Engineer: What is the target, and where does the binder sit?

Analyst: It is a cupin domain-containing protein from Actinomycetes. The site is mostly loops, plus a short helix.

Engineer: The target sequence is MAEPRLFLTEPAICLSAAGGVQIATPPRLNLIVGTQLMAVKLVLPAGFDHPWHNHPEHESMGVVVRGRVRMRIGDDDDIELGPGDVWHHPVGVYHSTHAPEEAWVVEMHSPLRPDLVGLQNKE

The starting minibinder, 89 residues long, is SKLEEIVKEMVGVIGEFGKYNREDGYSGKALAEITEAMKKIMEKAKKEGVSADEVVAALRDVAENAEDEKERNNARAALVVYLQLLKRQ

Predicted structure:
Amino acid sequence: MAEPRLFLTEPAICLSAAGGVQIATPPRLNLIVGTQLMAVKLVLPAGFDHPWHNHPEHESMGVVVRGRVRMRIGDDDDIELGPGDVWHHPVGVYHSTHAPEEAWVVEMHSPLRPDLVGLQNKE
Amino acid sequence: SKLEEIVKEMVGVIGEFGKYNREDGYSGKALAEITEAMKKIMEKAKKEGVSADEVVAALRDVAENAEDEKERNNARAALVVYLQLLKRQ
């Protein structure tokens, strides 16, 4: 019997905000790697800002667990998402995310994000 | 064997680039670097006569059967990149 995957523990992996663009505090994450998709639990610190970008070969969907985030997806107007609200980042569509206060989200990616899978090897 | 070396290199690409997210914080850049590393290994496989079908089968075998969970996950991610790149050829 496969062991259950523990997902709701405190995130153990930290993404730093390197590259010269100021992100006041980097997000922390945990991940579960499946076969066709993966899930990422993110703790977004207050002031988190992930600027306009896309993923040409990947899509994602997510849900706010705690707190609020503001998003822009493609050509749509900015939206605010709170607990229980879900979003979809379609393949190749540009998007951005901002969290004025701490927020917890779960985001699922398909196909697997090789750059995120690699983070499992971080100590 | 040549096949085993190719597959080990492909699986290793995923683990190697995980460390760069600490410094960069930008997954899009890491994904481009993973893609380029994978392309170089694909060129090596062609030069050595290792077929795409053999590589796919071996990556699936590692993804399903390796004892280490991190290796299984890395192999699945490597297979994703490899299949995406094969589609573009």

Analyst: That binder gathers I14, L31, I34, A77 and V81 around the target's P114, D115 and V117, while its R88 forms a salt bridge with target E57. Every structure and outcome here is a computed prediction, not a measurement.

Engineer: What do the binder edits D24K and S27G do?

Analyst: Predicted affinity increases, and this mutant becomes the incumbent. D24, in helix 1, grazes target S16 through G19, while K24 has no lasting contact. Loop position 27 shifts from brushing target D115 to brushing G19. Binder R22 gains a hydrogen bond to the target's L119 backbone, so the benefit may be indirect.

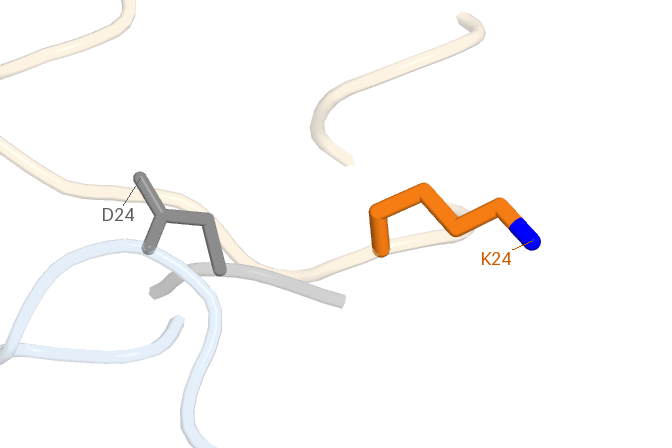
D24K with the old binder overlaid on the new pose, old side chain gray and new orange; target residues, blue in close-ups, are too distant to appear. These views use one predicted model apiece and draw its polar contacts as dashes; the text counts only contacts that most of the models share.

Engineer: And G28P with L31M?

Analyst: The modelled interaction gets stronger, so both edits carry forward. Unlike glycine, P28 rests against target H53 and H55. In helix 2, M31 covers target P114 and D115, where leucine reaches only P114. Binder G27 also gains a backbone hydrogen bond to D115. A stiffer loop and a longer side chain could each help.

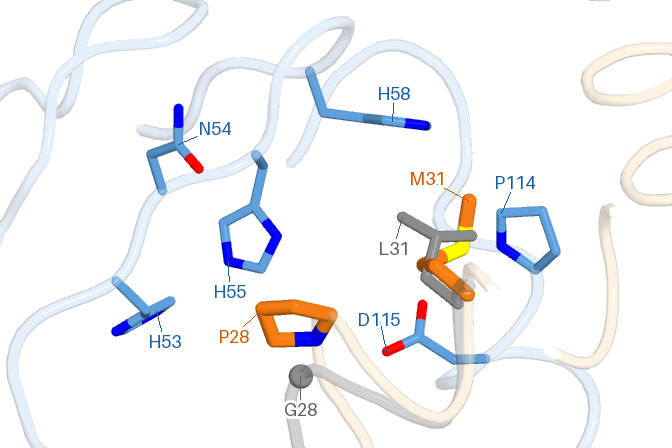
G28P and L31M near target H53, H55, P114 and D115.

Engineer: What about R76Q, in helix 4?

Analyst: Predicted affinity decreases. Glutamine still lies against target T35 and L112 but loses arginine's hydrogen bond to the G34 backbone, perhaps because it is too short.

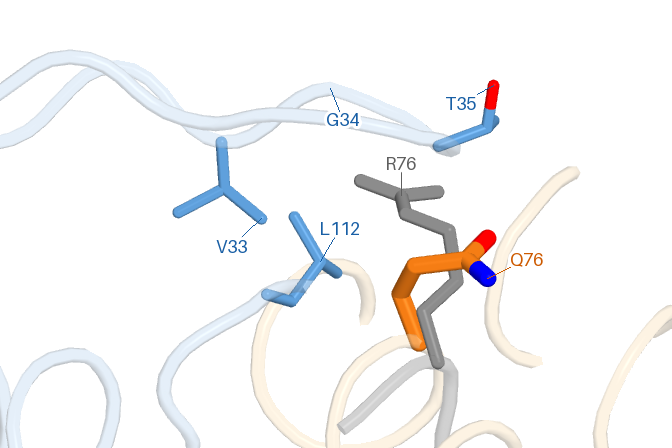
R76Q beside target G34, T35 and L112.

Engineer: How does E23Y fare?

Analyst: It weakens the modelled interaction. E23, in helix 1, skims target S16, A17 and Q22, and tyrosine finds no stable partner. Binder R22 also leaves target K122, and P28 leaves H55, suggesting that the ring disturbs its surroundings.

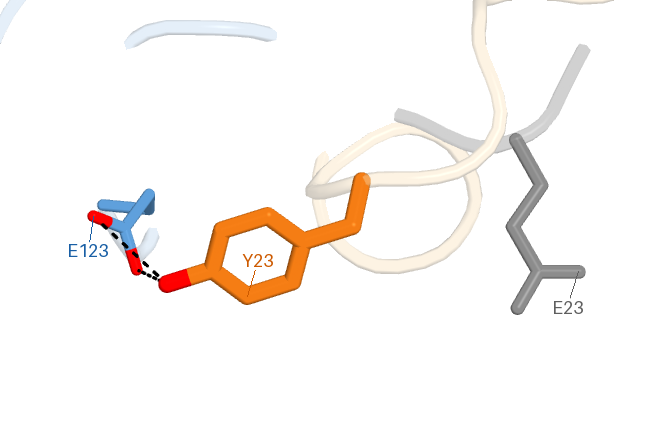
E23Y and target E123, with the old binder overlaid on the new pose.

Engineer: Suppose N21Y comes with R76I?

Analyst: Predicted affinity decreases sharply. Position 21, in helix 1, stays at the margin near target L119. I76 keeps T35 and L112 but cannot hydrogen-bond to G34. The pose shifts, and binder P28 leaves both target histidines. Either edit could be responsible.

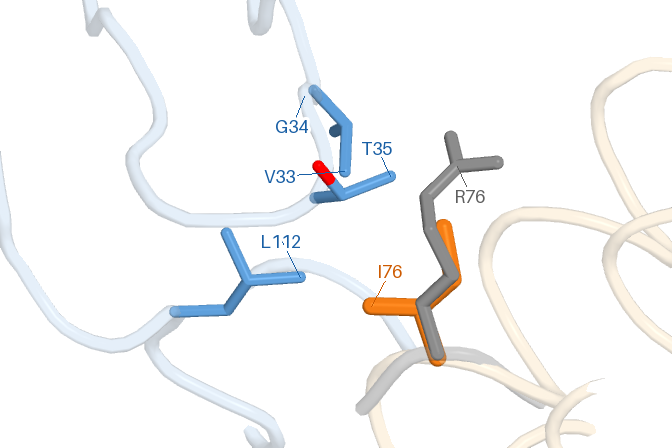
R76I with target G34, T35 and L112.

Engineer: What happens with I14L and R22W, both in helix 1?

Analyst: The modelled interaction gets weaker. L14 trades target V117 for P114 and a backbone hydrogen bond to N121. R22 has a backbone hydrogen bond with target S16 and leans on K122, whereas tryptophan only grazes C14. Losing that hold may outweigh the new contacts.

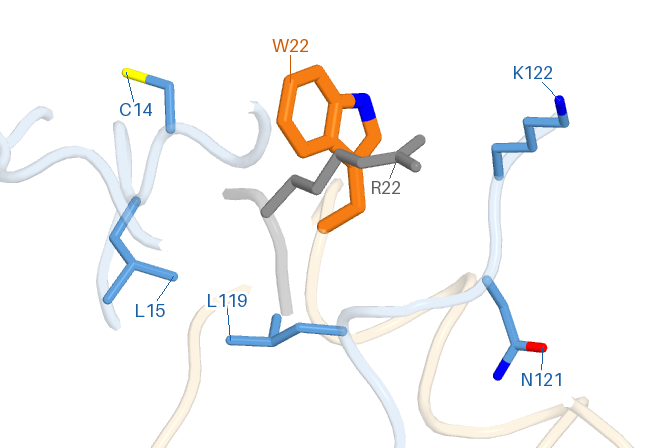
R22W near target C14, L119 and K122.

Engineer: And R76M?

Analyst: Predicted affinity decreases. Methionine preserves the contact with target T35 and L112, yet the G34 hydrogen bond disappears again. Nonpolar packing apparently cannot replace arginine's charged tip.

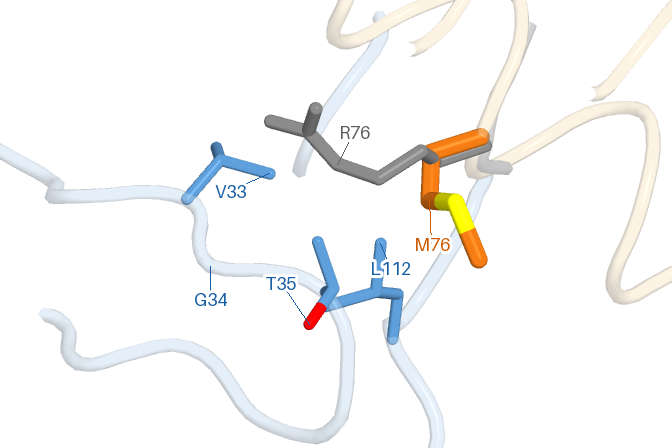
R76M alongside target G34, T35 and L112.

Engineer: What does M31Q with N74K give?

Analyst: A much weaker modelled interaction. Q31 no longer holds target P114 and D115, plausibly because a polar amide suits the proline ring poorly. In helix 4, K74 touches target N121 without asparagine's hydrogen bond. Both losses may matter.

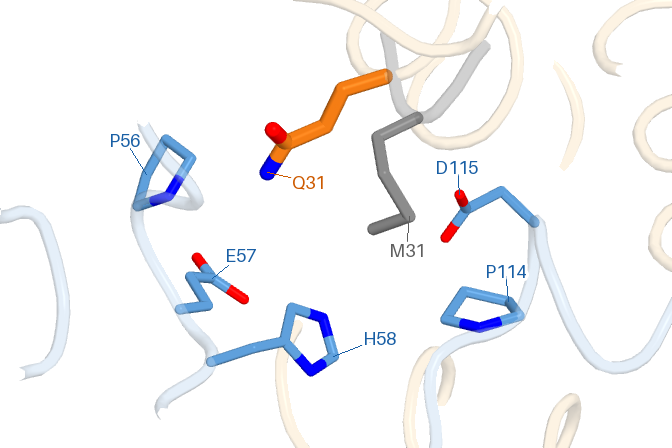
M31Q near target P114 and D115.

Engineer: How about I34M with K70R?

Analyst: Predicted affinity decreases. M34, in helix 2, meets target P114 and D115 just as isoleucine does. R70, in helix 4, stays against target Q120 but loses lysine's hydrogen bond to its backbone. Binder Q84 also loses its bond to target H58. These losses offer a possible explanation.

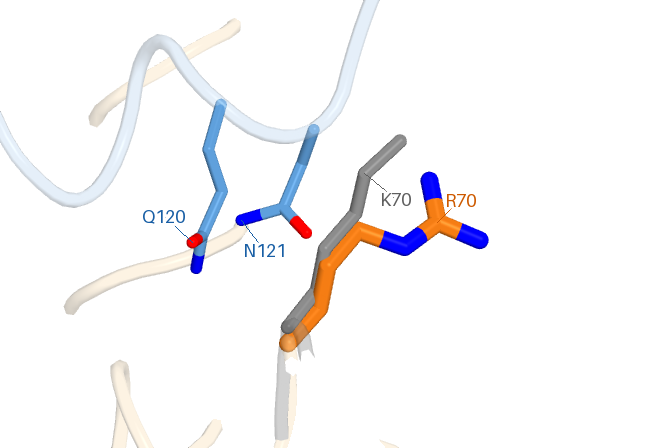
K70R beside target Q120 and N121.

Engineer: What comes of Y26F with A77L?

Analyst: The modelled interaction gets far weaker, and the binder cannot be placed reliably. In the incumbent, loop residue Y26 nestles among target L15, A18, D115 and L116, and A77 in helix 4 sits against P114 and V117. Removing the hydroxyl or crowding the alanine's space could be to blame.

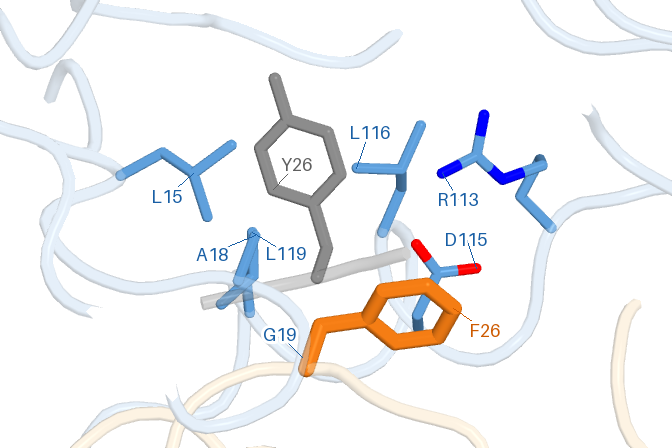
Y26F with target L15, A18, D115 and L116.

Engineer: And E23A with V81A?

Analyst: Predicted affinity is about unchanged, so the incumbent stays. A23 gives up glutamate's faint contacts, and A81, in helix 4, only brushes target P114, which valine rests against. Both positions seem to tolerate a smaller side chain.

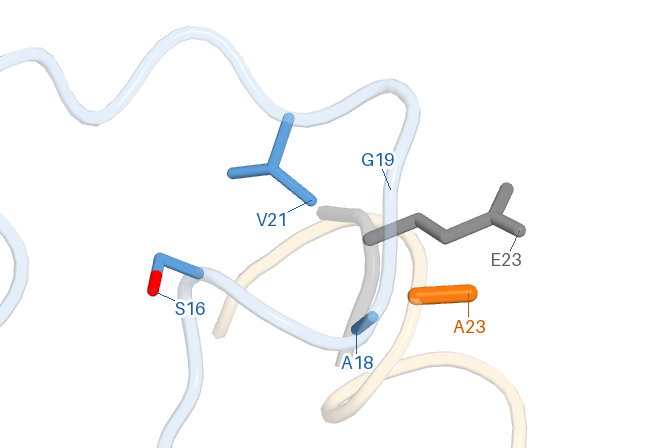
E23A near target S16, A18 and V21.

Engineer: What if E23Y is paired with V81I?

Analyst: Predicted affinity decreases steeply, and no dependable pose emerges. E23Y alone costs less, so isoleucine probably adds to the damage, perhaps by crowding target P114 where valine fits.

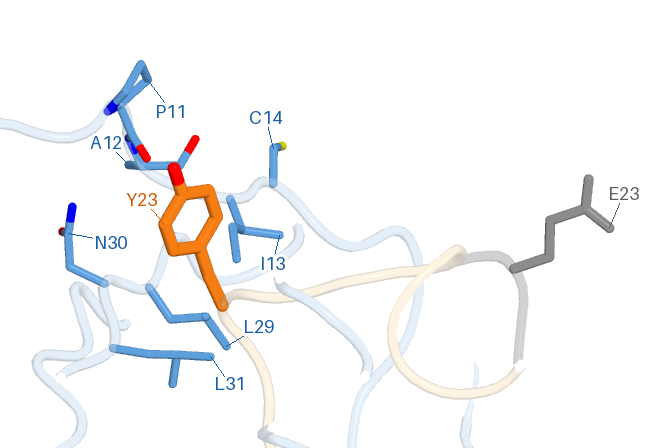
E23Y with target I13, C14 and L29, the mutant overlaid on the incumbent's pose.

Engineer: How do N21M and M31L fare together?

Analyst: The modelled interaction gets much weaker. M21 scarcely reaches target L119, and L31 keeps D115 but loses P114. Binder G27 loses its bond to D115, and P28 leaves the histidines. Methionine at 31 may support this loop, though the pair does not isolate its role.

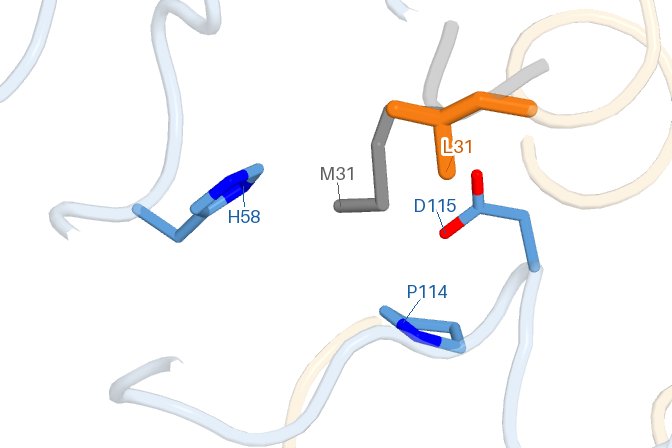
M31L beside target P114 and D115.

Engineer: What about K70D?

Analyst: Predicted affinity increases, making this mutant the incumbent. Lysine engages target Q120, whereas aspartate lies against N121 and hydrogen-bonds to the K122 backbone, a suitable partner for a short carboxylate. The pose shifts: binder G27 gives up its bond to target D115, while Y26 gains one and also reaches A17.

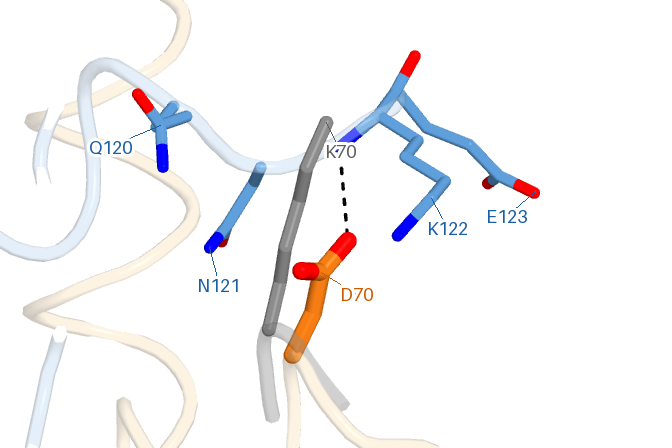
K70D with target Q120, N121 and K122.

Engineer: And Y26N with D70E?

Analyst: The modelled interaction gets far weaker. Y26 contacts target L15, A17, L116 and L119 and hydrogen-bonds with S16 and D115, but asparagine merely skims Q22. E70 keeps N121 while losing the K122 bond. Both the ring and aspartate's shorter reach may matter.

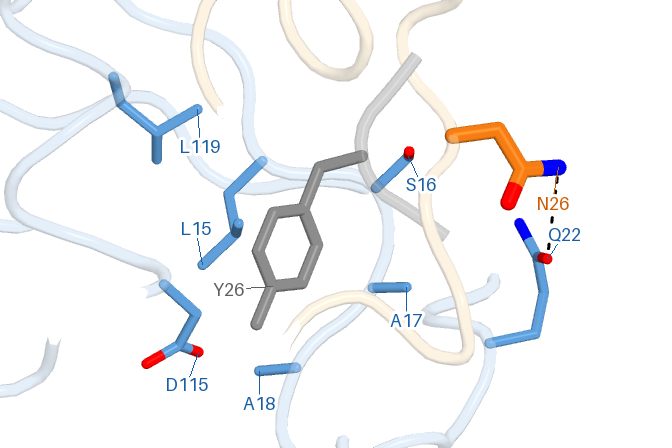
Y26N near target L15, A17, Q22 and D115.

Engineer: What do N21M and Q84M do?

Analyst: Predicted affinity decreases. M21 now rests on target L119, and M84, in helix 4, meets E57 as glutamine does. The contacts do not explain the drop, though a nonpolar side chain may suit that glutamate less well.

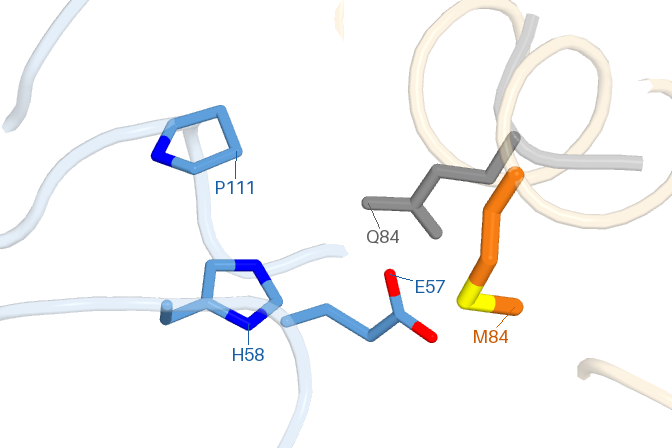
Q84M beside target E57, H58 and P111.

Engineer: Which design is best overall?

Analyst: The one carrying D24K, S27G, G28P, L31M and K70D. Its modelled interaction is far stronger than the starting design's, and its interface is confidently predicted. Its sequence is SKLEEIVKEMVGVIGEFGKYNREKGYGPKAMAEITEAMKKIMEKAKKEGVSADEVVAALRDVAENAEDEDERNNARAALVVYLQLLKRQ

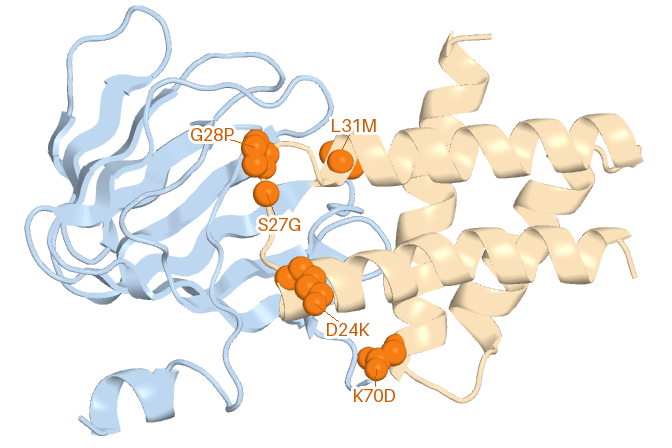
The final complex, target pale blue and binder pale orange, with side chains that differ from the start as orange spheres.

Engineer: So what does this target want from a binder?

Analyst: The predictions favor nonpolar cover over the target's P114, D115 and V117, supplied by binder I14, M31, I34, A77, V80 and a small residue at 81. They favor tyrosine at binder 26, with its ring among target leucines and a hydrogen bond to D115, followed by G27 and P28.

Around that core, they favor polar binder residues: R22 and D70 bonding to the target backbone between G118 and K122, N74 bonding to N121, and Q84 and R88 facing E57. Arginine is preferred at binder 76, although in the final pose it only rests against target T35 and L112.

They disfavor tyrosine at binder 23 and glutamine or methionine at 76. On the less certain evidence of paired edits, they also argue against extra bulk at 21, 77 or 81, and against replacing R22, Y26 or M31.